Scientist: The target is a bacterial HpcH/HpaI aldolase/citrate lyase domain-containing protein: MRRNPMRERWAAGEPALGGWLGIASSYSAEIVARCDFDYVCVDIQHGLLDYGDAWHMLQAINLGSATPVVRVPWNEPGIIGRSLDAGARGIVVPMVNTRAEAEAAVQYCRYAPEGSRSYAGTRVVRQEGSDYFANANTDVAVIPMVETAQAVSNLDDILSVPGVDAIYVGPSDLSVTLGLKPGNNDGEPAFDAAVAQILEGCARHNVIAGCHTVSELTQRRIEQGFRMVTVTSDTVALARALDDELRRARGEEPVIRSSSMY

The starting nanobody, numbered sequentially, is: QVQLVESGGGVVQAGGSLRLSCAASGSYSSIDITAWYRQAPGNVRRLVAAISSRNGKANYEDSVRGRFTISRDNAENTVSLQMNSLKPEDTAIYYCNVAYLRRGRYGFGFSWGQGTQVTVSS

Folding the sequences together gives this model.
């Protein structure tokens, strides 16, 4: 079984750059998988796709070298276990606000004795090898999202949970709970202070800091200390590329963008 | 490696005023955010006010909004917290904090002051 490449990058102090998938298509997932992202995340929470789409998309991701990751729609053992069985090597869990919720996310991702994940010799074993069970509890990345003012107020509690490998900042929900518009709100002091608190906490607890962002901010997020960073999503990239093609065809200036939905 | 020097704490009667000051020195590429936190006895350290180095915008905890004013002197690289209409519940140790881009390496640096006691008597 090959070691999780995303974990190896983190161990080397290197960022993992990700592409996010919201389109229910294994063909578009294959296109993204061949773009040399470090990880590719199938977004079941906000993507227009379900589990039936997701496991085919995970097959397509395996055509490239990216670490397959899933964002589950909620902190629930069934969908987490199914996503791992389908081949996810990282699980992003939305809306983790407390120690107990972070502990639950870890428990759902781990086989006994470290957790309650149920075993079956399914797709992930055929894909990763016969030693998957022996290595899964150290290979799978558990990634709670820190995306609310409440999570920031409980930050040390969440970060101290054994088995939390990284946290992932959701800037839209964080911004909304801080009284700001959804999105990346660099320059707003409430947002900047929350991001600084998260980064300081991650450094203090030796937990990887991740953040959902856009390609225009990727370098800044790396410079701040984030090591799991979004470059773009299939939906954002498609919309931007088509708009740029039309503007070019019309002889218009390119759009300069500082933020987007995904 | 940023060092912070805090000043201005003390004892004051309810309704009174104090001005805290925080001077930053040392090696950094740029300061990103400067903030004041406070820690009352038996409680966790909580954000009171923050000011962006980019645009000078400020944010305040609800309980101090309208009473406290954070301001930055870019020339002197100092941040001040003017505290008016002080209440006994404002009694705490106040800490200055900066997050900054390090010179020559990735990752924010973080620095805290030693803390300055503010005591508001009834």
């Amino acid at each position: 079984m090959r070691r999780n490449p995303m974990r190896e990058r983190w161990a080397a102090g290197e960022p993992a750059l990700g592409g996010w998938l919201g389109i229910a298509s294994s063909y578009s997932a294959e296109i993204v998988a061949r773009c040399d992202f470090d990880y590719v995340c199938v977004d079941i929470q906000h993507g227009l796709l379900d589990y039936g789409d997701a496991w085919h998309m995970l097959q397509a991701i395996n055509l490239g070298s990216a670490t397959p990751v899933v964002r589950v729609p909620w902190n629930e053992p069934g969908i987490i276990g199914r996503s791992l069985d389908a081949g996810a090597r990282g699980i992003v869990v939305p809306m983790v606000n407390t120690r107990a919720e972070a502990e639950a996310a870890v428990q759902y991702c781990r086989y006994a004795p470290e957790g309650s994940r149920s075993y079956a010799g399914t797709r992930v074993v055929r894909q990763e090898g016969s030693d998957y069970f022996a290595n899964a509890n150290t290979d799978v990345a558990v990634i709670p999202m820190v995306e609310t003012a409440q999570a920031v107020s409980n930050l040390d509690d969440i970060l101290s949970v054994p088995g939390v490998d990284a946290i992932y900042v959701g800037p839209s929900d964080l911004s909304v709970t801080l009284g700001l518009k959804p999105g990346n709100n660099d320059g707003e002091p409430a947002f900047d202070a929350a991001v600084a608190q998260i980064l300081e906490g991650c450094a203090r607890h030796n937990v990887i800091a991740g953040c959902h962002t856009v390609s225009e901010l990727t370098q800044r997020r790396i410079e701040q200390g984030f090591r799991m960073v979004t470059v773009t999503s299939d939906t954002v990239a498609l919309a931007r590329a088509l708009d740029d093609e039309l503007r070019r065809a019309r002889g218009e200036e390119p759009v300069i963008r500082s933020s987007s939905m995904y | 490696q940023v060092q912070l020097v805090e000043s201005g704490g003390g004892v004051v009667q309810a309704g009174g005023s104090l001005r805290l000051s925080c001077a930053a020195s040392g090696s950094y590429s740029s300061i990103d955010i400067t903030a004041w936190y406070r820690q009352a006895p038996g409680n966790v350290r909580r954000l009171v006010a923050a000011i962006s180095s980019r645009n000078g915008k400020a944010n305040y905890e609800d309980s101090v909004r309208g009473r406290f004013t954070i301001s930055r002197d870019n020339a002197e690289n100092t941040v001040s917290l003017q505290m008016n209409s002080l209440k006994p519940e404002d009694t705490a140790i106040y800490y200055c904090n900066v997050a900054y881009l390090r010179r020559g390496r990735y990752g924010f640096g973080f620095s805290w002051g030693q803390g300055t006691q503010v005591t508001v008597s009834s």

Colleague: All structures and outcomes here are computed predictions, so real binding may differ.

Scientist: What does Ile33Val + Phe108Tyr + Phe110Val do to the nanobody?

Colleague: In CDR1, Ile33 rests on target Pro189, Asp192 and Ala193. In CDR3, Phe108 meets target Leu199 and Gln224, while Phe110 covers target Ala196, Leu199 and Glu200. The candidate is a far better predicted binder, so all three substitutions stay. Val33 keeps target Pro189 and Ala193, Tyr108 takes Ala196 and Leu199, and Val110 meets Ala196, Gln197 and Glu200. The nanobody shifts, bringing its framework against target Ser153 and Ala190. Smaller side chains may permit this, though no single substitution can be credited.

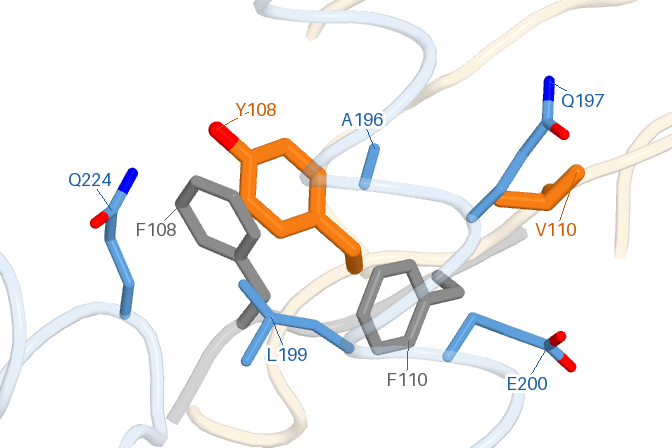
Phe108Tyr and Phe110Val, old side chains gray and new orange, with target Ala196, Gln197, Leu199, Glu200 and Gln224 in blue. These views use one predicted model apiece and draw its polar contacts as dashes; the description keeps to bonds found in a majority of the models.

Scientist: And Val33Ala?

Colleague: Val33 sits against target Pro189 and Ala193. Trimming it gives a much poorer predicted binder, with no reliable placement. Alanine is probably too small to cover that patch.

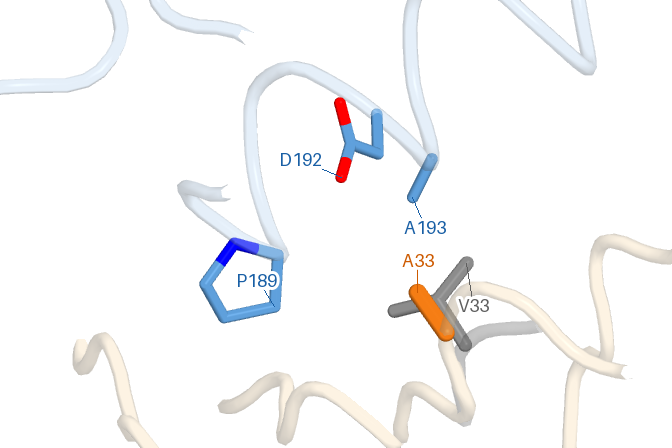
Val33Ala beside target Pro189, Asp192 and Ala193.

Scientist: What about Tyr108Lys?

Colleague: The tyrosine lies on target Ala196 and Leu199. This candidate is a far poorer predicted binder. Lysine finds no stable partner, and the nanobody moves, losing Asn97's hydrogen bond to target Gln197. The nonpolar patch likely suits a ring better than a charge.

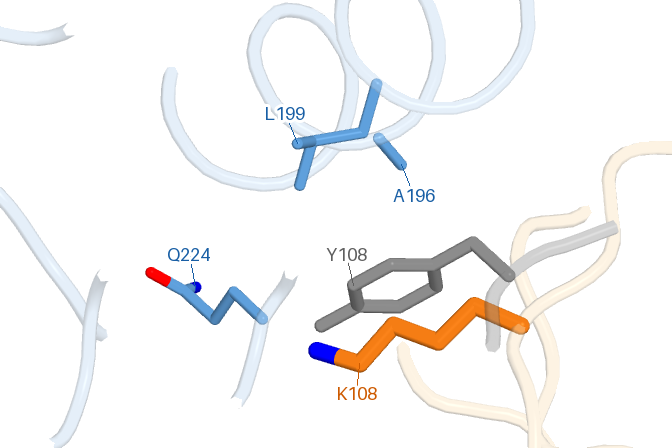
Tyr108Lys with target Ala196, Leu199 and Gln224.

Scientist: How does Ser52Ile + Tyr108Asp + Gly109Asn fare?

Colleague: Ser52, in CDR2, grazes target Gly187 and Pro189. Tyr108 covers target Ala196 and Leu199, and Gly109 brushes target Glu200. The result is a much poorer predicted binder. It docks differently, with Ile52 on target Gln197 and Glu200, and neither Asp108 nor Asn109 engaged. Losing the ring may contribute, but its effect isn't isolated.

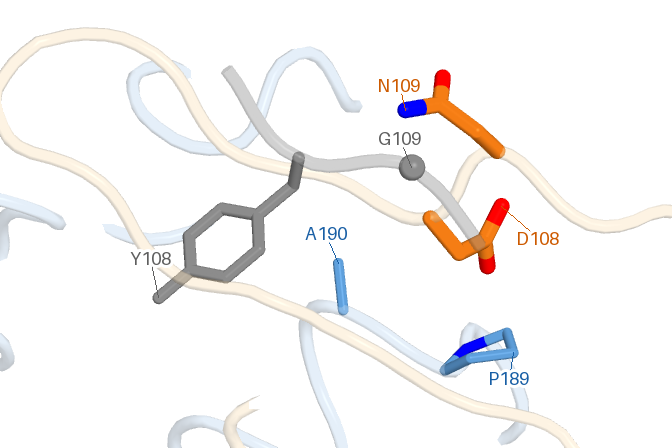
Tyr108Asp and Gly109Asn with target Pro189 and Ala190, the old binder overlaid on the new pose.

Scientist: What happens with Ile51Tyr + Val110His?

Colleague: CDR2's Ile51 only skims target Pro189, whereas Val110 contacts target Ala196, Gln197 and Glu200. The pair makes a far poorer predicted binder that cannot be placed confidently. Histidine might crowd the target helix, or tyrosine might disturb the nanobody's own packing.

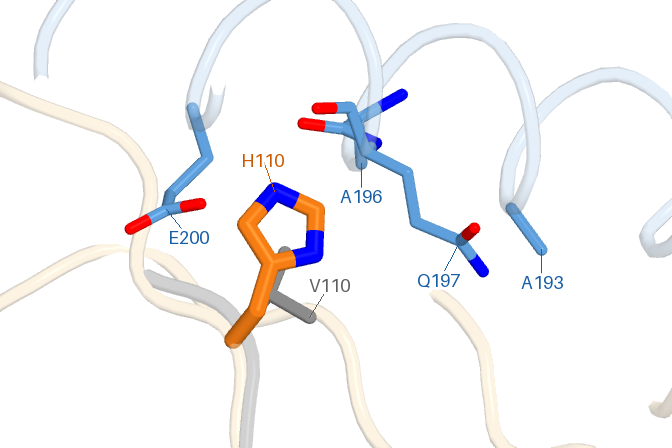
Val110His laid onto the earlier pose, with target Ala193, Ala196, Gln197 and Glu200.

Scientist: And Asp32His + Val33Tyr + Ala99Trp?

Colleague: Asp32 lies near the target's similarly charged Asp192, Val33 touches target Pro189 and Ala193, and CDR3's Ala99 just reaches target Ala196. This is a much poorer predicted binder, without a dependable pose. Three rings together may be too bulky for the space.

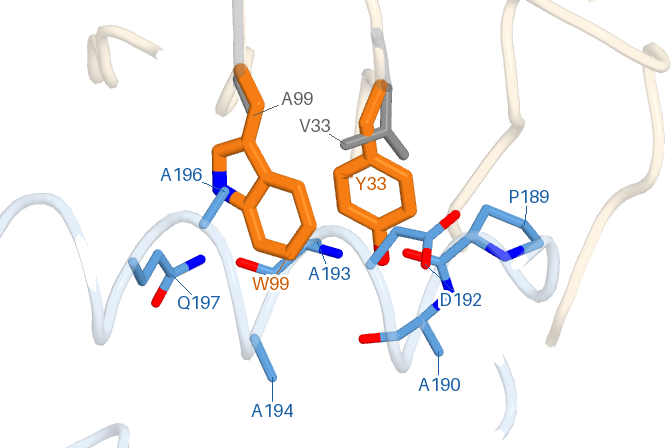
Ala99Trp and Val33Tyr laid onto the earlier pose, with target residues including Pro189, Ala193 and Ala196.

Scientist: What of Val33Tyr + Gly109Thr?

Colleague: Val33 rests on target Pro189 and Ala193, with Gly109 at the edge of target Glu200. The candidate is a poorer predicted binder. Tyr33 leaves target Pro189 to lie on Asp192, Ala193 and Ala196, while Thr109 holds nothing steadily. The nanobody also loses Arg45's backbone hydrogen bond to target Ser153 and Arg54's salt bridge to target Asp192. Tyrosine may be oversized, or glycine's flexibility may matter.

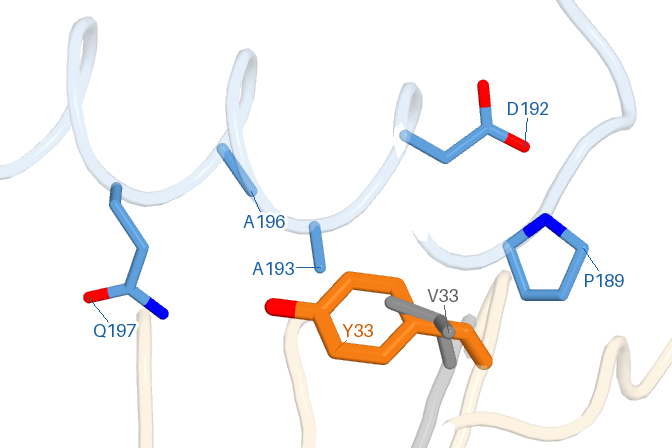
Val33Tyr with target Pro189, Asp192, Ala193, Ala196 and Gln197.

Scientist: How about Ser52Ala + Ala58Met?

Colleague: Both CDR2 residues lightly touch target Pro189, and Ser52 also brushes target Gly187. A far poorer predicted binder results. Ala52 packs against both target residues, while Met58 stays peripheral. Contacts form with target Arg220 and Glu223, but the framework releases target Ser153 and Ala190, apparently an unfavorable trade.

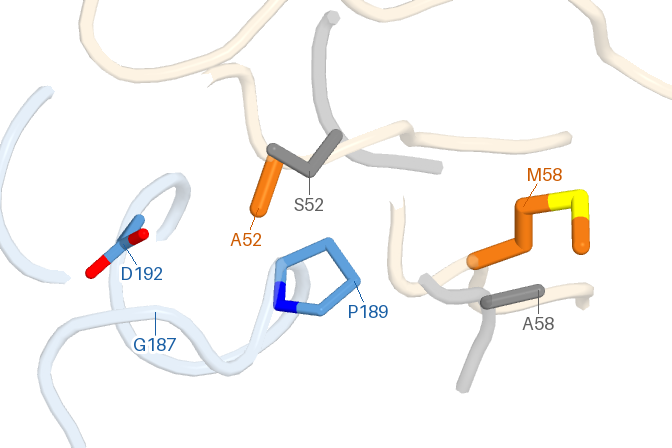
Ser52Ala and Ala58Met with target Gly187, Pro189 and Asp192.

Scientist: What does Ala99Val do?

Colleague: Ala99 has only a glancing contact with target Ala196. Valine gives a better predicted binder, which becomes the best design so far. Val99 packs against target Ala193 and Ala196, while Val110 gives up the latter. The added methyl groups probably fill space above those small alanines.

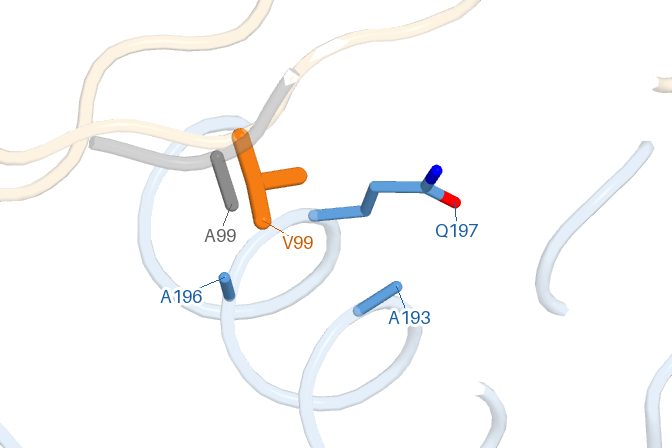
Ala99Val with target Ala193, Ala196 and Gln197.

Scientist: And Asn59Glu + Gly109Gln + Val110Tyr?

Colleague: CDR2's Asn59 hydrogen-bonds to target Glu188 and the Ala190 backbone, and rests against target Pro189 and Ala190. Gly109 skims target Glu200, and Val110 contacts target Gln197 and Glu200. The candidate is a much poorer predicted binder, and its placement is uncertain. Glu59 would replace a hydrogen-bond donor with a negative charge beside target Glu188, although the other substitutions may also hurt.

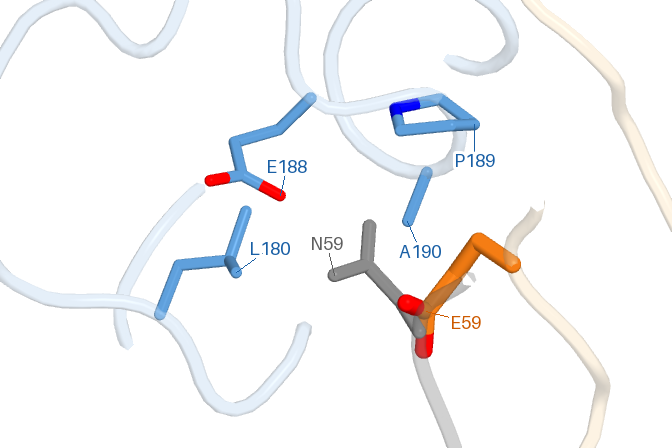
Asn59Glu with target Leu180, Glu188, Pro189 and Ala190.

Scientist: What about Ala58Val + Gly109Gln?

Colleague: Ala58 and Gly109 graze target Pro189 and Glu200, respectively. Changing both yields a poorer predicted binder. Val58 remains marginal, and Gln109 has no lasting contact. Nanobody Val110 and Trp112 gain packing, but Val33 loses target Ala193 and Lys57 loses target Pro189. The extra bulk may unsettle neighboring contacts.

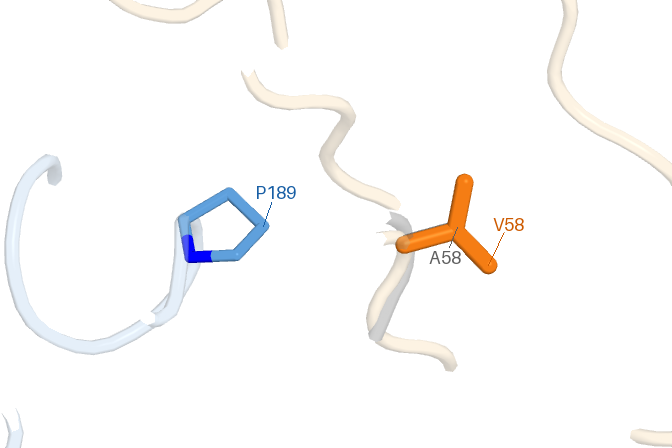
Ala58Val beside target Pro189.

Scientist: How does Asp32Glu + Tyr106Arg fare?

Colleague: In the best design so far, neither CDR1's Asp32 nor CDR3's Tyr106 touches the target consistently. This is a better predicted binder, and both substitutions carry forward. Neither new residue makes a steady contact either, so the contacts don't explain the gain.

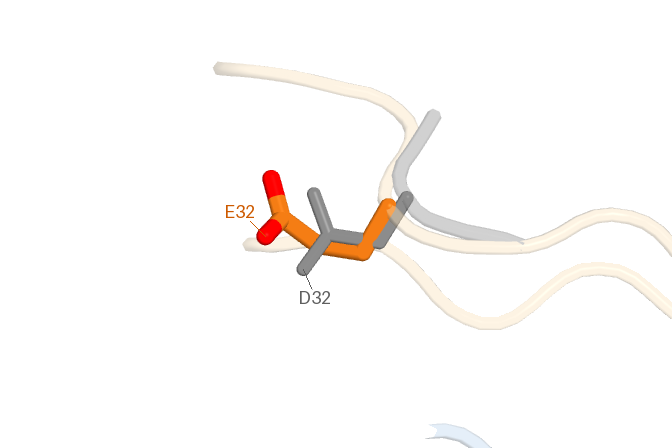
Asp32Glu, with no target residue near enough to draw.

Scientist: And Arg54Lys?

Colleague: Arg54, in CDR2, now has no stable target partner. The candidate is about equally good as a predicted binder, so arginine stays. Lysine is also unengaged and keeps the charge, which probably explains the tie.

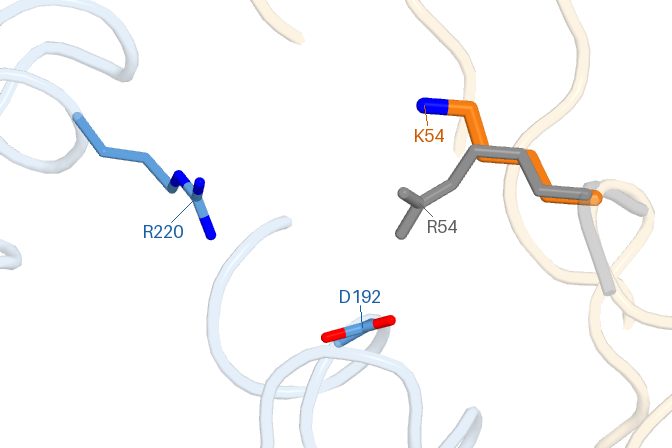
Arg54Lys with target Asp192 and Arg220.

Scientist: What happens with Val33Ile + Asn55Ser + Arg106Tyr?

Colleague: Val33 contacts target Pro189 and Ala193, CDR2's Asn55 hydrogen-bonds to the backbone of target Gly187, and Arg106 has no steady partner. Together they give a poorer predicted binder. Ile33 adds contact with target Asp192, Ser55 loses the hydrogen bond, and Tyr106 remains unengaged. The missing bond is a plausible cause, though the three effects can't be separated.

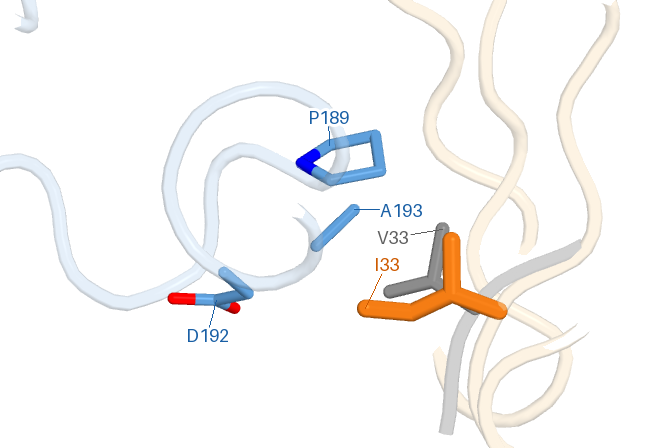
Val33Ile with target Pro189, Asp192 and Ala193.

Scientist: Which design is best overall?

Colleague: The one carrying Asp32Glu + Ile33Val + Ala99Val + Tyr106Arg + Phe108Tyr + Phe110Val. It is a far better predicted binder than the start, with a confidently modelled interface: QVQLVESGGGVVQAGGSLRLSCAASGSYSSIEVTAWYRQAPGNVRRLVAAISSRNGKANYEDSVRGRFTISRDNAENTVSLQMNSLKPEDTAIYYCNVVYLRRGRRGYGVSWGQGTQVTVSS

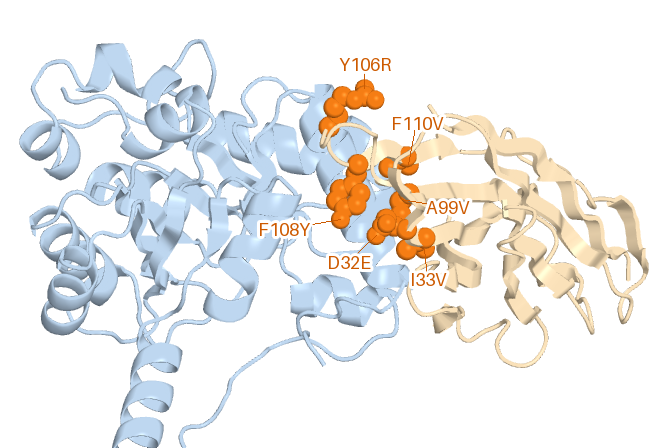
The final complex, target pale blue and binder pale orange, with side chains that differ from the start as orange spheres.

Scientist: So what does this target want from a binder?

Colleague: The predictions favor compact nonpolar side chains along the target helix from Pro189 to Glu200: valines at nanobody positions 33, 99 and 110, plus an aromatic ring at 108 over target Ala196 and Leu199. They also favor keeping the polar partners: nanobody Asn55 for the target's Gly187 backbone, Lys57 and Asn59 for its Glu188, and Tyr37 and Asn97 for its Gln197, along with the framework contacts to target Ser153 and Ala190.

In the nanobody, they disfavor alanine at 33 and a charge at 108. Rings at 33, 99 or 110, an acid at 59, larger residues at 58 and replacements for Gly109 also look unfavorable, though that evidence comes only from combined substitutions.